Client: The target is CSON014539, a protein from Culicoides, and this may be just one domain of it. I have a 78-residue minibinder to start from.

Target sequence: MKSFIVALTLVLAVTASPSSPPKVEFAQVIGNCAETTGVSPEIIAKVKGHDLSFDDPKGKCFEKCMCSNLGLCDSEFKLNREKFSRHPDLAEKVAEFLPQCNELKSENDCETVHMRFKCIFEKVPEIVELKALGPPQTAD

Starting binder: NSEESEKKIEAFVEAVRLMVGDDVDEELFRELKRLLKSIMDGKASISDLKSFLSRKLGLDPSFIRYMARQFRKILASQ

Predicted structure:
Amino acid sequence: MKSFIVALTLVLAVTASPSSPPKVEFAQVIGNCAETTGVSPEIIAKVKGHDLSFDDPKGKCFEKCMCSNLGLCDSEFKLNREKFSRHPDLAEKVAEFLPQCNELKSENDCETVHMRFKCIFEKVPEIVELKALGPPQTAD
Amino acid sequence: NSEESEKKIEAFVEAVRLMVGDDVDEELFRELKRLLKSIMDGKASISDLKSFLSRKLGLDPSFIRYMARQFRKILASQ
């Protein structure tokens, strides 16, 4: 009985590979995106704190760069449902509202990403309150 | 404007703090701030900043290049 439980646990752990980037990879993505976009340190702090009240174009392109490199969005910059609903309390609300946020589109991809993030944070504020996105809250 | 430069220095330090997290010795952030002010006074260099970020804080090379560029903008605006 105990050996069966241990074996099942090992199989689940192997098949359930972590989808979160390690701390080193996350820091590299931040550095690369910050260097590429030239975004200001003030805006990086806002994005990491999930405060998207800025209008700075470099900040919006930083969001796009982060979104793509962390797998938070696809090649059409639609927000990834699985990434946004990893917290069990969020799955139903994300399934309800994310499709409508993903229909938002603007003149360029940086603005589109920014609008979609603002939309889902407004519709599902629990994402911010529960700190359900991004490391370092996932890196222990 | 020295008030504006101080605000930019504080934002710089805060960006570094966000990258390294909360479990780093607070003295390192005070050392960073002193180093930035020394560079503003011409008593230290951007090379000293890059060395501190790499050796003391272990930051990624891409972020170090980005931070060096941002601080050069602060120096150019004084």
């Amino acid at each position: 009985m105990k050996s069966f439980i241990v074996a099942l646990t090992l199989v689940l752990a192997v098949t359930a590979s972590p989808s979160s980037p390690p701390k080193v990879e996350f820091a590299q993505v931040i550095g690369n995106c910050a260097e590429t976009t030239g975004v200001s340190p003030e805006i990086i702090a806002k994005v990491k704190g999930h405060d998207l009240s800025f209008d700075d174009p470099k900040g919006k392109c930083f969001e796009k760069c982060m979104c793509s490199n962390l797998g938070l969005c696809d090649s059409e910059f639609k927000l990834n449902r699985e990434k946004f609903s990893r917290h069990p309390d969020l799955a139903e609300k994300v399934a309800e509202f994310l499709p409508q946020c993903n229909e938002l589109k603007s003149e360029n991809d940086c603005e589109t990403v920014h609008m979609r993030f603002k939309c889902i944070f407004e519709k599902v504020p629990e994402i911010v309150e529960l700190k359900a996105l991004g490391p370092p809250q996932t890196a222990d | 404007n020295s008030e504006e430069s101080e605000k930019k220095i504080e934002a710089f330090v805060e960006a570094v703090r966000l990258m390294v997290g909360d479990d780093v010795d607070e003295e390192l952030f005070r050392e960073l701030k002193r180093l930035l002010k020394s560079i503003m006074d011409g008593k230290a260099s951007i090379s000293d900043l890059k060395s501190f970020l790499s050796r003391k804080l272990g930051l990624d090379p891409s972020f170090i290049r980005y931070m060096a560029r941002q601080f050069r903008k602060i120096l150019a605006s004084q």

What is the site like?

Consultant: It is mostly helical. The binder's first and fourth helices cover target residues A27, I30, G31, A34, P41 and I44, with charged E35, E42 and K48 around them. All structures and binding effects here are computed predictions, not laboratory measurements. Each round compares binder substitutions with the parent sequence, the best design so far.

Client: The first round is L18→A + Y66→W + F71→Y. Would it outcompete the parent sequence?

Consultant: L18 touches target A45 and K48, while F71 has no steady contact. Y66 lies against target A34, E35, V39, P41 and I44, and hydrogen-bonds to V39's backbone. The variant is predicted to lose, so it is dropped. It has no reliable placement, and no single substitution can be blamed.

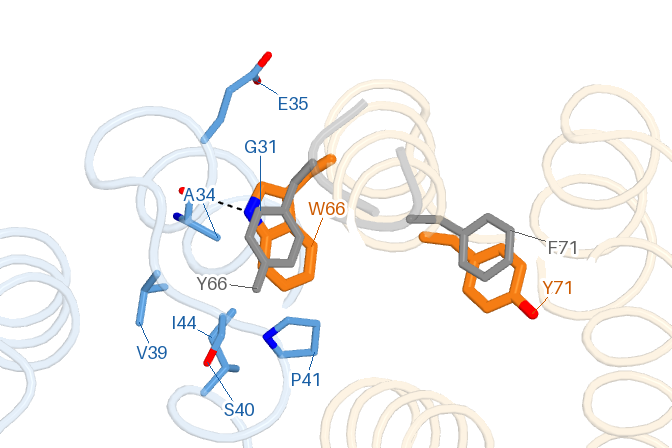
Y66→W and F71→Y near target A34, V39 and P41, with old side chains gray, new ones orange and target residues blue. In every panel, a dashed line is a polar contact in that particular model; some don't hold up in repeat predictions, and the text doesn't count them.

Client: Is Y66→W alone a stronger binder?

Consultant: It replaces that same central tyrosine on helix 4. No, it is predicted to be weaker, and is discarded. The binding position becomes uncertain, perhaps because this parent sequence cannot accommodate the larger ring.

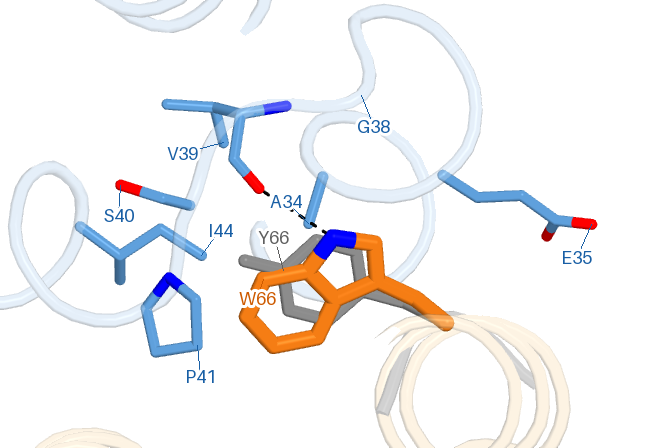
Y66→W beside target A34, V39, P41 and I44.

Client: Would M19→T hurt the binder's grip?

Consultant: M19, on helix 1, rests on target A27 and I30. Yes, binding is expected to weaken, so methionine stays. No dependable complex emerges. A polar hydroxyl probably suits that nonpolar patch poorly.

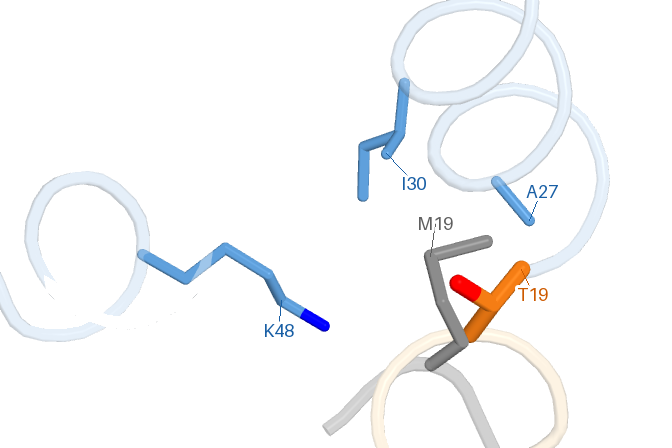
M19→T near target A27, I30 and K48.

Client: If the parent sequence acquires Q70→Y, which way does binding move?

Consultant: Q70, on helix 4, touches target P41. Predicted binding stays flat, so the parent sequence stands. Tyrosine touches the same proline and gains no new partner.

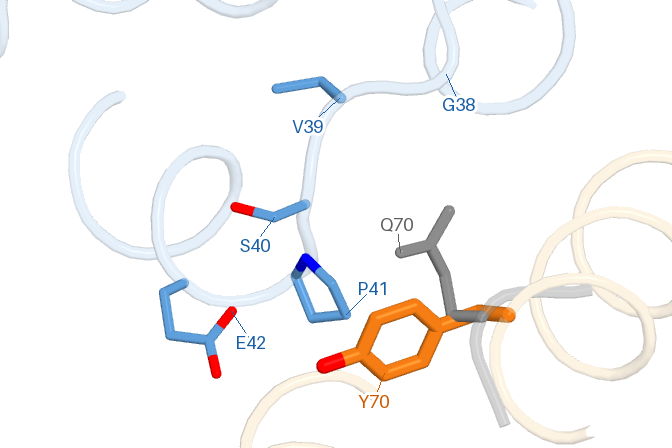
Q70→Y beside target S40, P41 and E42.

Client: Tell me if Y66→F compromises binding.

Consultant: Y66 combines broad packing with its hydrogen bond to target V39. Yes, predicted binding is compromised, and we keep tyrosine. The model cannot place the variant with confidence. Phenylalanine has the ring but no hydrogen-bond donor, suggesting that the bond matters.

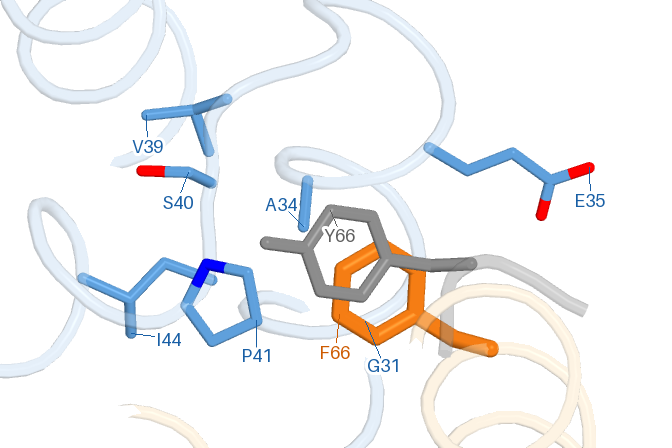
Y66→F near target A34, V39 and I44.

Client: Would E3→P + F12→M + M19→V outcompete the parent sequence?

Consultant: All are on helix 1, where only M19 has steady contacts, with target A27 and I30. Yes, it is predicted to win, and becomes the parent sequence. V19 keeps both contacts, M12 reaches target P41, and binder D23 gains a salt bridge to target K23. P3 stays clear of the interface. Credit cannot be divided, but valine has threonine's shape without its hydroxyl, supporting a nonpolar preference at 19.

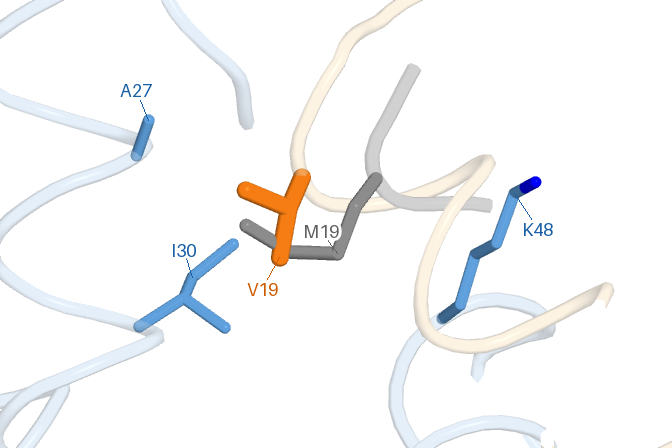
M19→V near target A27 and I30.

Client: Is V19→W a stronger binder?

Consultant: V19 sits against target A27 and I30. No, the prediction is weaker binding, so valine remains. The variant finds no clear placement. Tryptophan is probably too bulky for a spot that accepts methionine or valine.

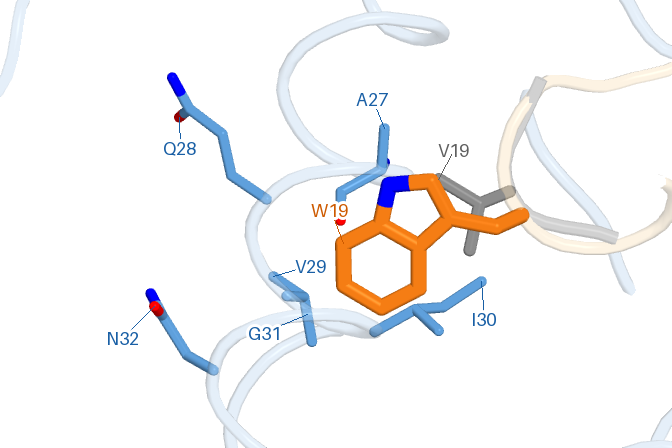
V19→W laid onto the earlier design's pose, near target A27, I30 and G31.

Client: Would K8→L + A15→V + Y66→R hurt the grip?

Consultant: K8 grazes target E42, A15 grazes target P41, and Y66 covers the patch from target A34 to I44. Yes, predicted binding weakens greatly, and the set is dropped. No trustworthy complex forms. A flexible, charged arginine may replace the ring poorly, though the other substitutions could contribute.

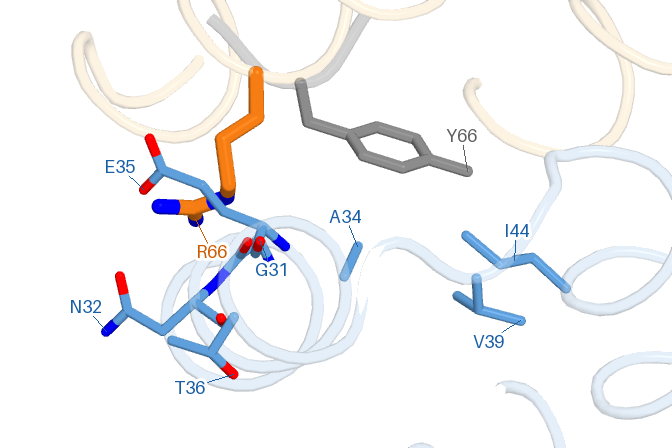
Y66→R laid onto the earlier design's pose, near target A34, E35 and I44.

Client: If the current parent sequence acquires Y66→W, where does binding go?

Consultant: Y66 still has its broad contacts and its bond to target V39. Predicted binding moves upward, and W66 is carried forward. Tryptophan lies on target A34, E35, P41 and I44 and keeps the backbone hydrogen bond, presumably through its ring NH. The same substitution loses in the starting design, so its value depends on the helix 1 changes, though the contacts don't show how.

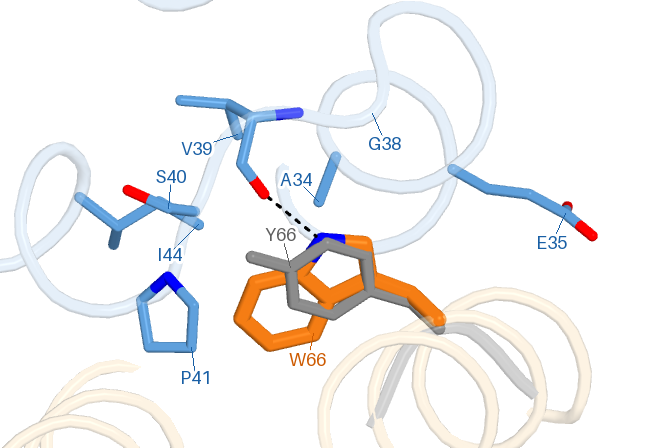
Y66→W beside target A34, V39, P41 and I44.

Client: Tell me if R65→M compromises binding.

Consultant: R65, on helix 4, leans on target E35 and forms a salt bridge with it. Yes, severely, according to the prediction, so arginine stays. The variant's position is unresolved. Methionine offers length but no charge, which points to the salt bridge as important.

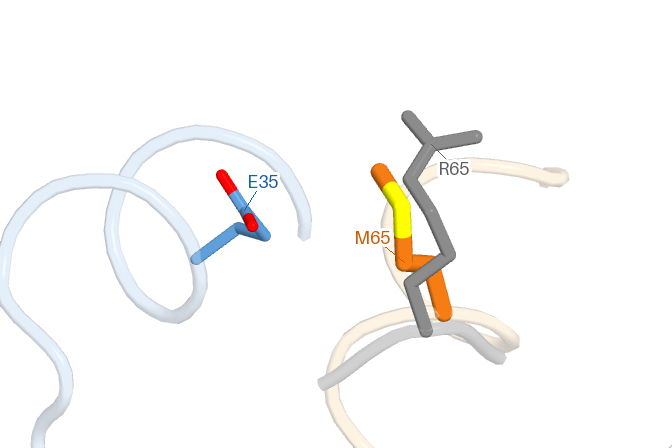
R65→M beside target E35.

Client: Would D60→P outcompete the parent sequence?

Consultant: D60, in the loop before helix 4, only brushes target Q28. Yes, it is expected to win, and is adopted. P60 settles against target A27 and Q28, while binder S62 trades a hydrogen bond to target E35 for one to target N32's backbone. Proline probably adds nonpolar contact and steadies the loop.

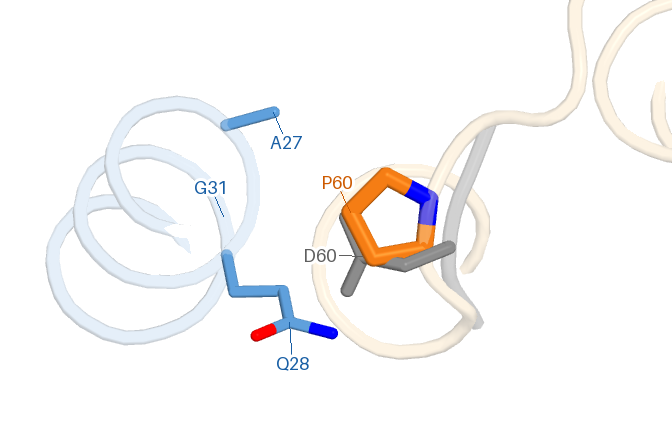
D60→P beside target A27, Q28 and G31.

Client: Is G21→P + Q70→Y a stronger binder?

Consultant: G21 is a loop residue without steady contact, and Q70 touches target P41. Yes, it is modelled as stronger, and both are kept. Y70 covers target S40 and P41 and hydrogen-bonds to target E42. P21 skims target K23, and binder L18 gains target F26, although M12's contact and D23's salt bridge disappear. Since Q70→Y alone is neutral in the starting design, the gain may depend on P21 or the intervening substitutions.

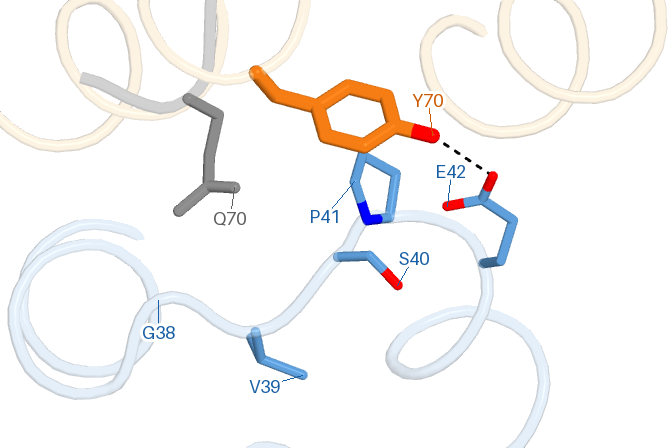
Q70→Y near target S40, P41 and E42.

Client: Would L18→A + F52→Y + I64→V hurt the grip?

Consultant: L18 now lies against target F26, I30 and K48, while the other two lack steady contacts. Yes, a large loss is predicted, so the set is discarded. A18 keeps K48 and hydrogen-bonds to target K23's backbone, but misses F26 and I30. Binder R69 also loses a salt bridge to target E35. The lost nonpolar packing is a plausible cause, though not an isolated one.

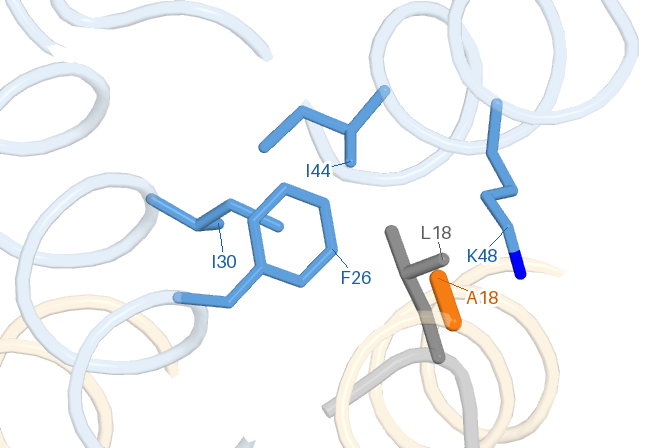
L18→A near target F26, I30 and K48.

Client: Which way would K8→R + L18→A + V20→A move binding?

Consultant: K8 just reaches target E42, L18 has the same partners, and loop residue V20 makes a backbone hydrogen bond with target K23. Predicted binding falls sharply, and the parent sequence stands. A20 keeps its bond, R8 has no steady contact, and A18 again misses target F26 and I30. That repeated loss strengthens the case for leucine without proving it.

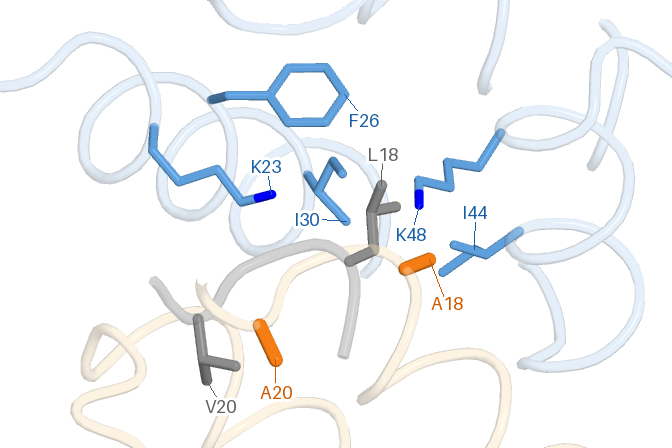
L18→A and V20→A near target K23, F26 and I30.

Client: Tell me if S47→E + F52→Y + M67→A compromises binding.

Consultant: S47 and F52 are on helix 3 and M67 on helix 4, none in steady contact with the target. It doesn't; predicted binding strengthens, and this becomes the parent sequence. The new residues also stay off the target, while binder M12 regains target P41. The helices may settle differently, but the contacts don't really explain the gain.

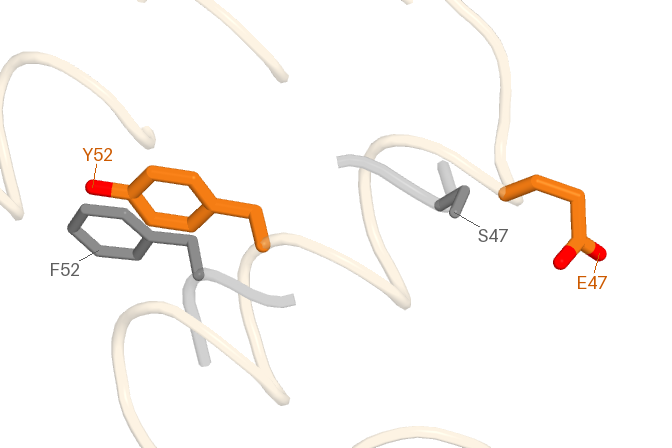
S47→E and F52→Y, with no target residue close enough to draw.

Client: Would P21→E + W66→V + Y70→W outcompete the parent sequence?

Consultant: P21 touches target K23, W66 fills the central patch, and Y70 covers target S40 and P41 while bonding to E42. No, it is predicted to lose badly, and is dropped. The binder shifts, and its S62 loses its hydrogen bonds to target N32. E21 still touches K23, but V66 reaches only target G31, A34 and E35. W70 takes over target P41, I44 and the V39 backbone bond, which suggests that a ring supplied from position 70 is a poor replacement.

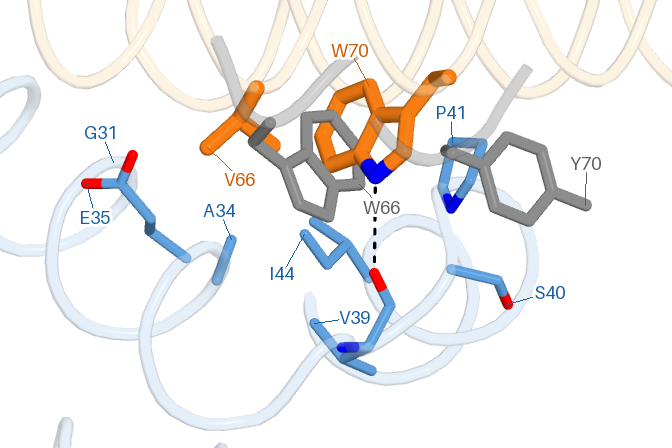
W66→V and Y70→W near target A34, V39, P41 and I44.

Client: Is A15→L + D22→L + P60→D a stronger binder?

Consultant: A15 and D22 lightly touch target P41 and K23 respectively, and P60 rests on target A27 and Q28. No, it is predicted to be far weaker, so none is kept. There is no credible placement. Undoing the favorable proline probably costs something, and leucine may crowd position 15.

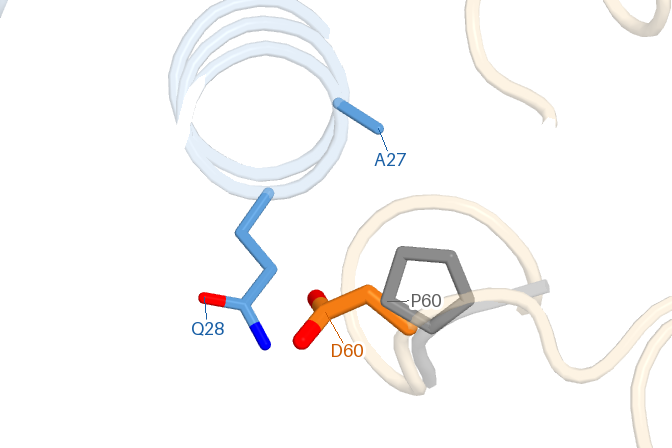
P60→D beside target A27 and Q28.

Client: Would K8→S + R69→E hurt the grip?

Consultant: K8 and R69 have only glancing contacts, with target E42 and E35 respectively. No, predicted binding holds steady, and the parent sequence stays. S8 still grazes E42, E69 has no steady contact, and binder Y70 loses target S40. These charges seem peripheral, unlike R65's.

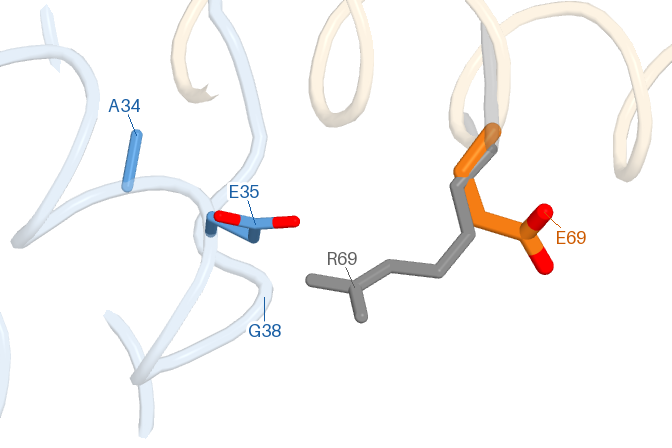
R69→E near target A34, E35 and G38.

Client: If the parent sequence acquires M12→S + S62→D + R69→K, where does binding go?

Consultant: M12 touches target P41, and R69 skims target E35. S62 nestles against target G31 and N32, hydrogen-bonding to N32, including its backbone. Predicted binding drops steeply, so the set is discarded. The complex is too uncertain to read. Aspartate cannot donate hydrogen bonds as serine does and puts negative charge near target E35, but losing methionine may matter too.

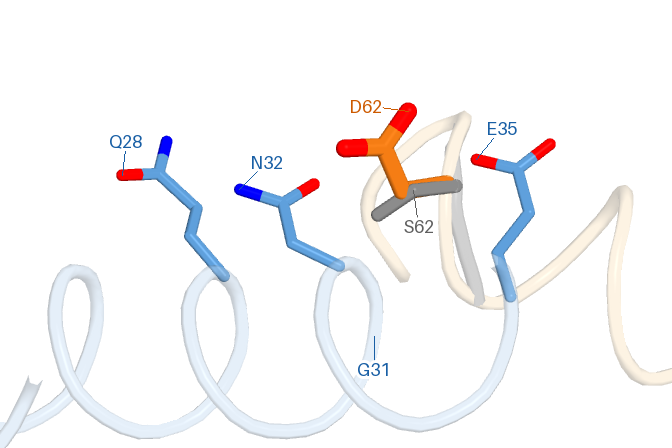
S62→D laid onto the earlier design's pose, near target G31, N32 and E35.

Client: Which design comes out best overall?

Consultant: The one carrying E3→P + F12→M + M19→V + G21→P + S47→E + F52→Y + D60→P + Y66→W + M67→A + Q70→Y. It is predicted to bind far better than the start, with a confidently modelled interface.

Final binder: NSPESEKKIEAMVEAVRLVVPDDVDEELFRELKRLLKSIMDGKASIEDLKSYLSRKLGLPPSFIRWAARYFRKILASQ

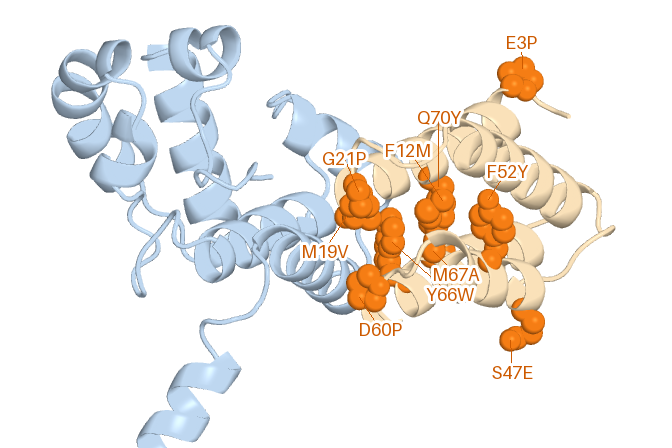
The whole final complex, with the target pale blue, the binder pale orange and side chains that differ from the start as orange spheres.

Client: What does this target want from a binder?

Consultant: The predictions favor an aromatic hydrogen-bond donor at binder position 66, covering target A34, P41 and I44 and bonding to V39's backbone. Tryptophan beats tyrosine there only once helix 1 has changed. They also favor arginine at 65 against target E35, proline at 60 against target A27 and Q28, and a modest nonpolar side chain at 19 against target A27 and I30.

With less certainty, because the evidence comes from combined substitutions, they favor leucine at 18 on target F26 and I30, serine at 62 beside target N32, and methionine at 12 and tyrosine at 70 around target P41. Binder F63 also lies on target I30 and G31, but is never varied.

They disfavor threonine or tryptophan at 19, losing the charge at 65, and losing the ring or donor at 66. Shrinking 18, enlarging 15 and placing an acid at 62 also look risky, while positions 8 and 69 appear more forgiving.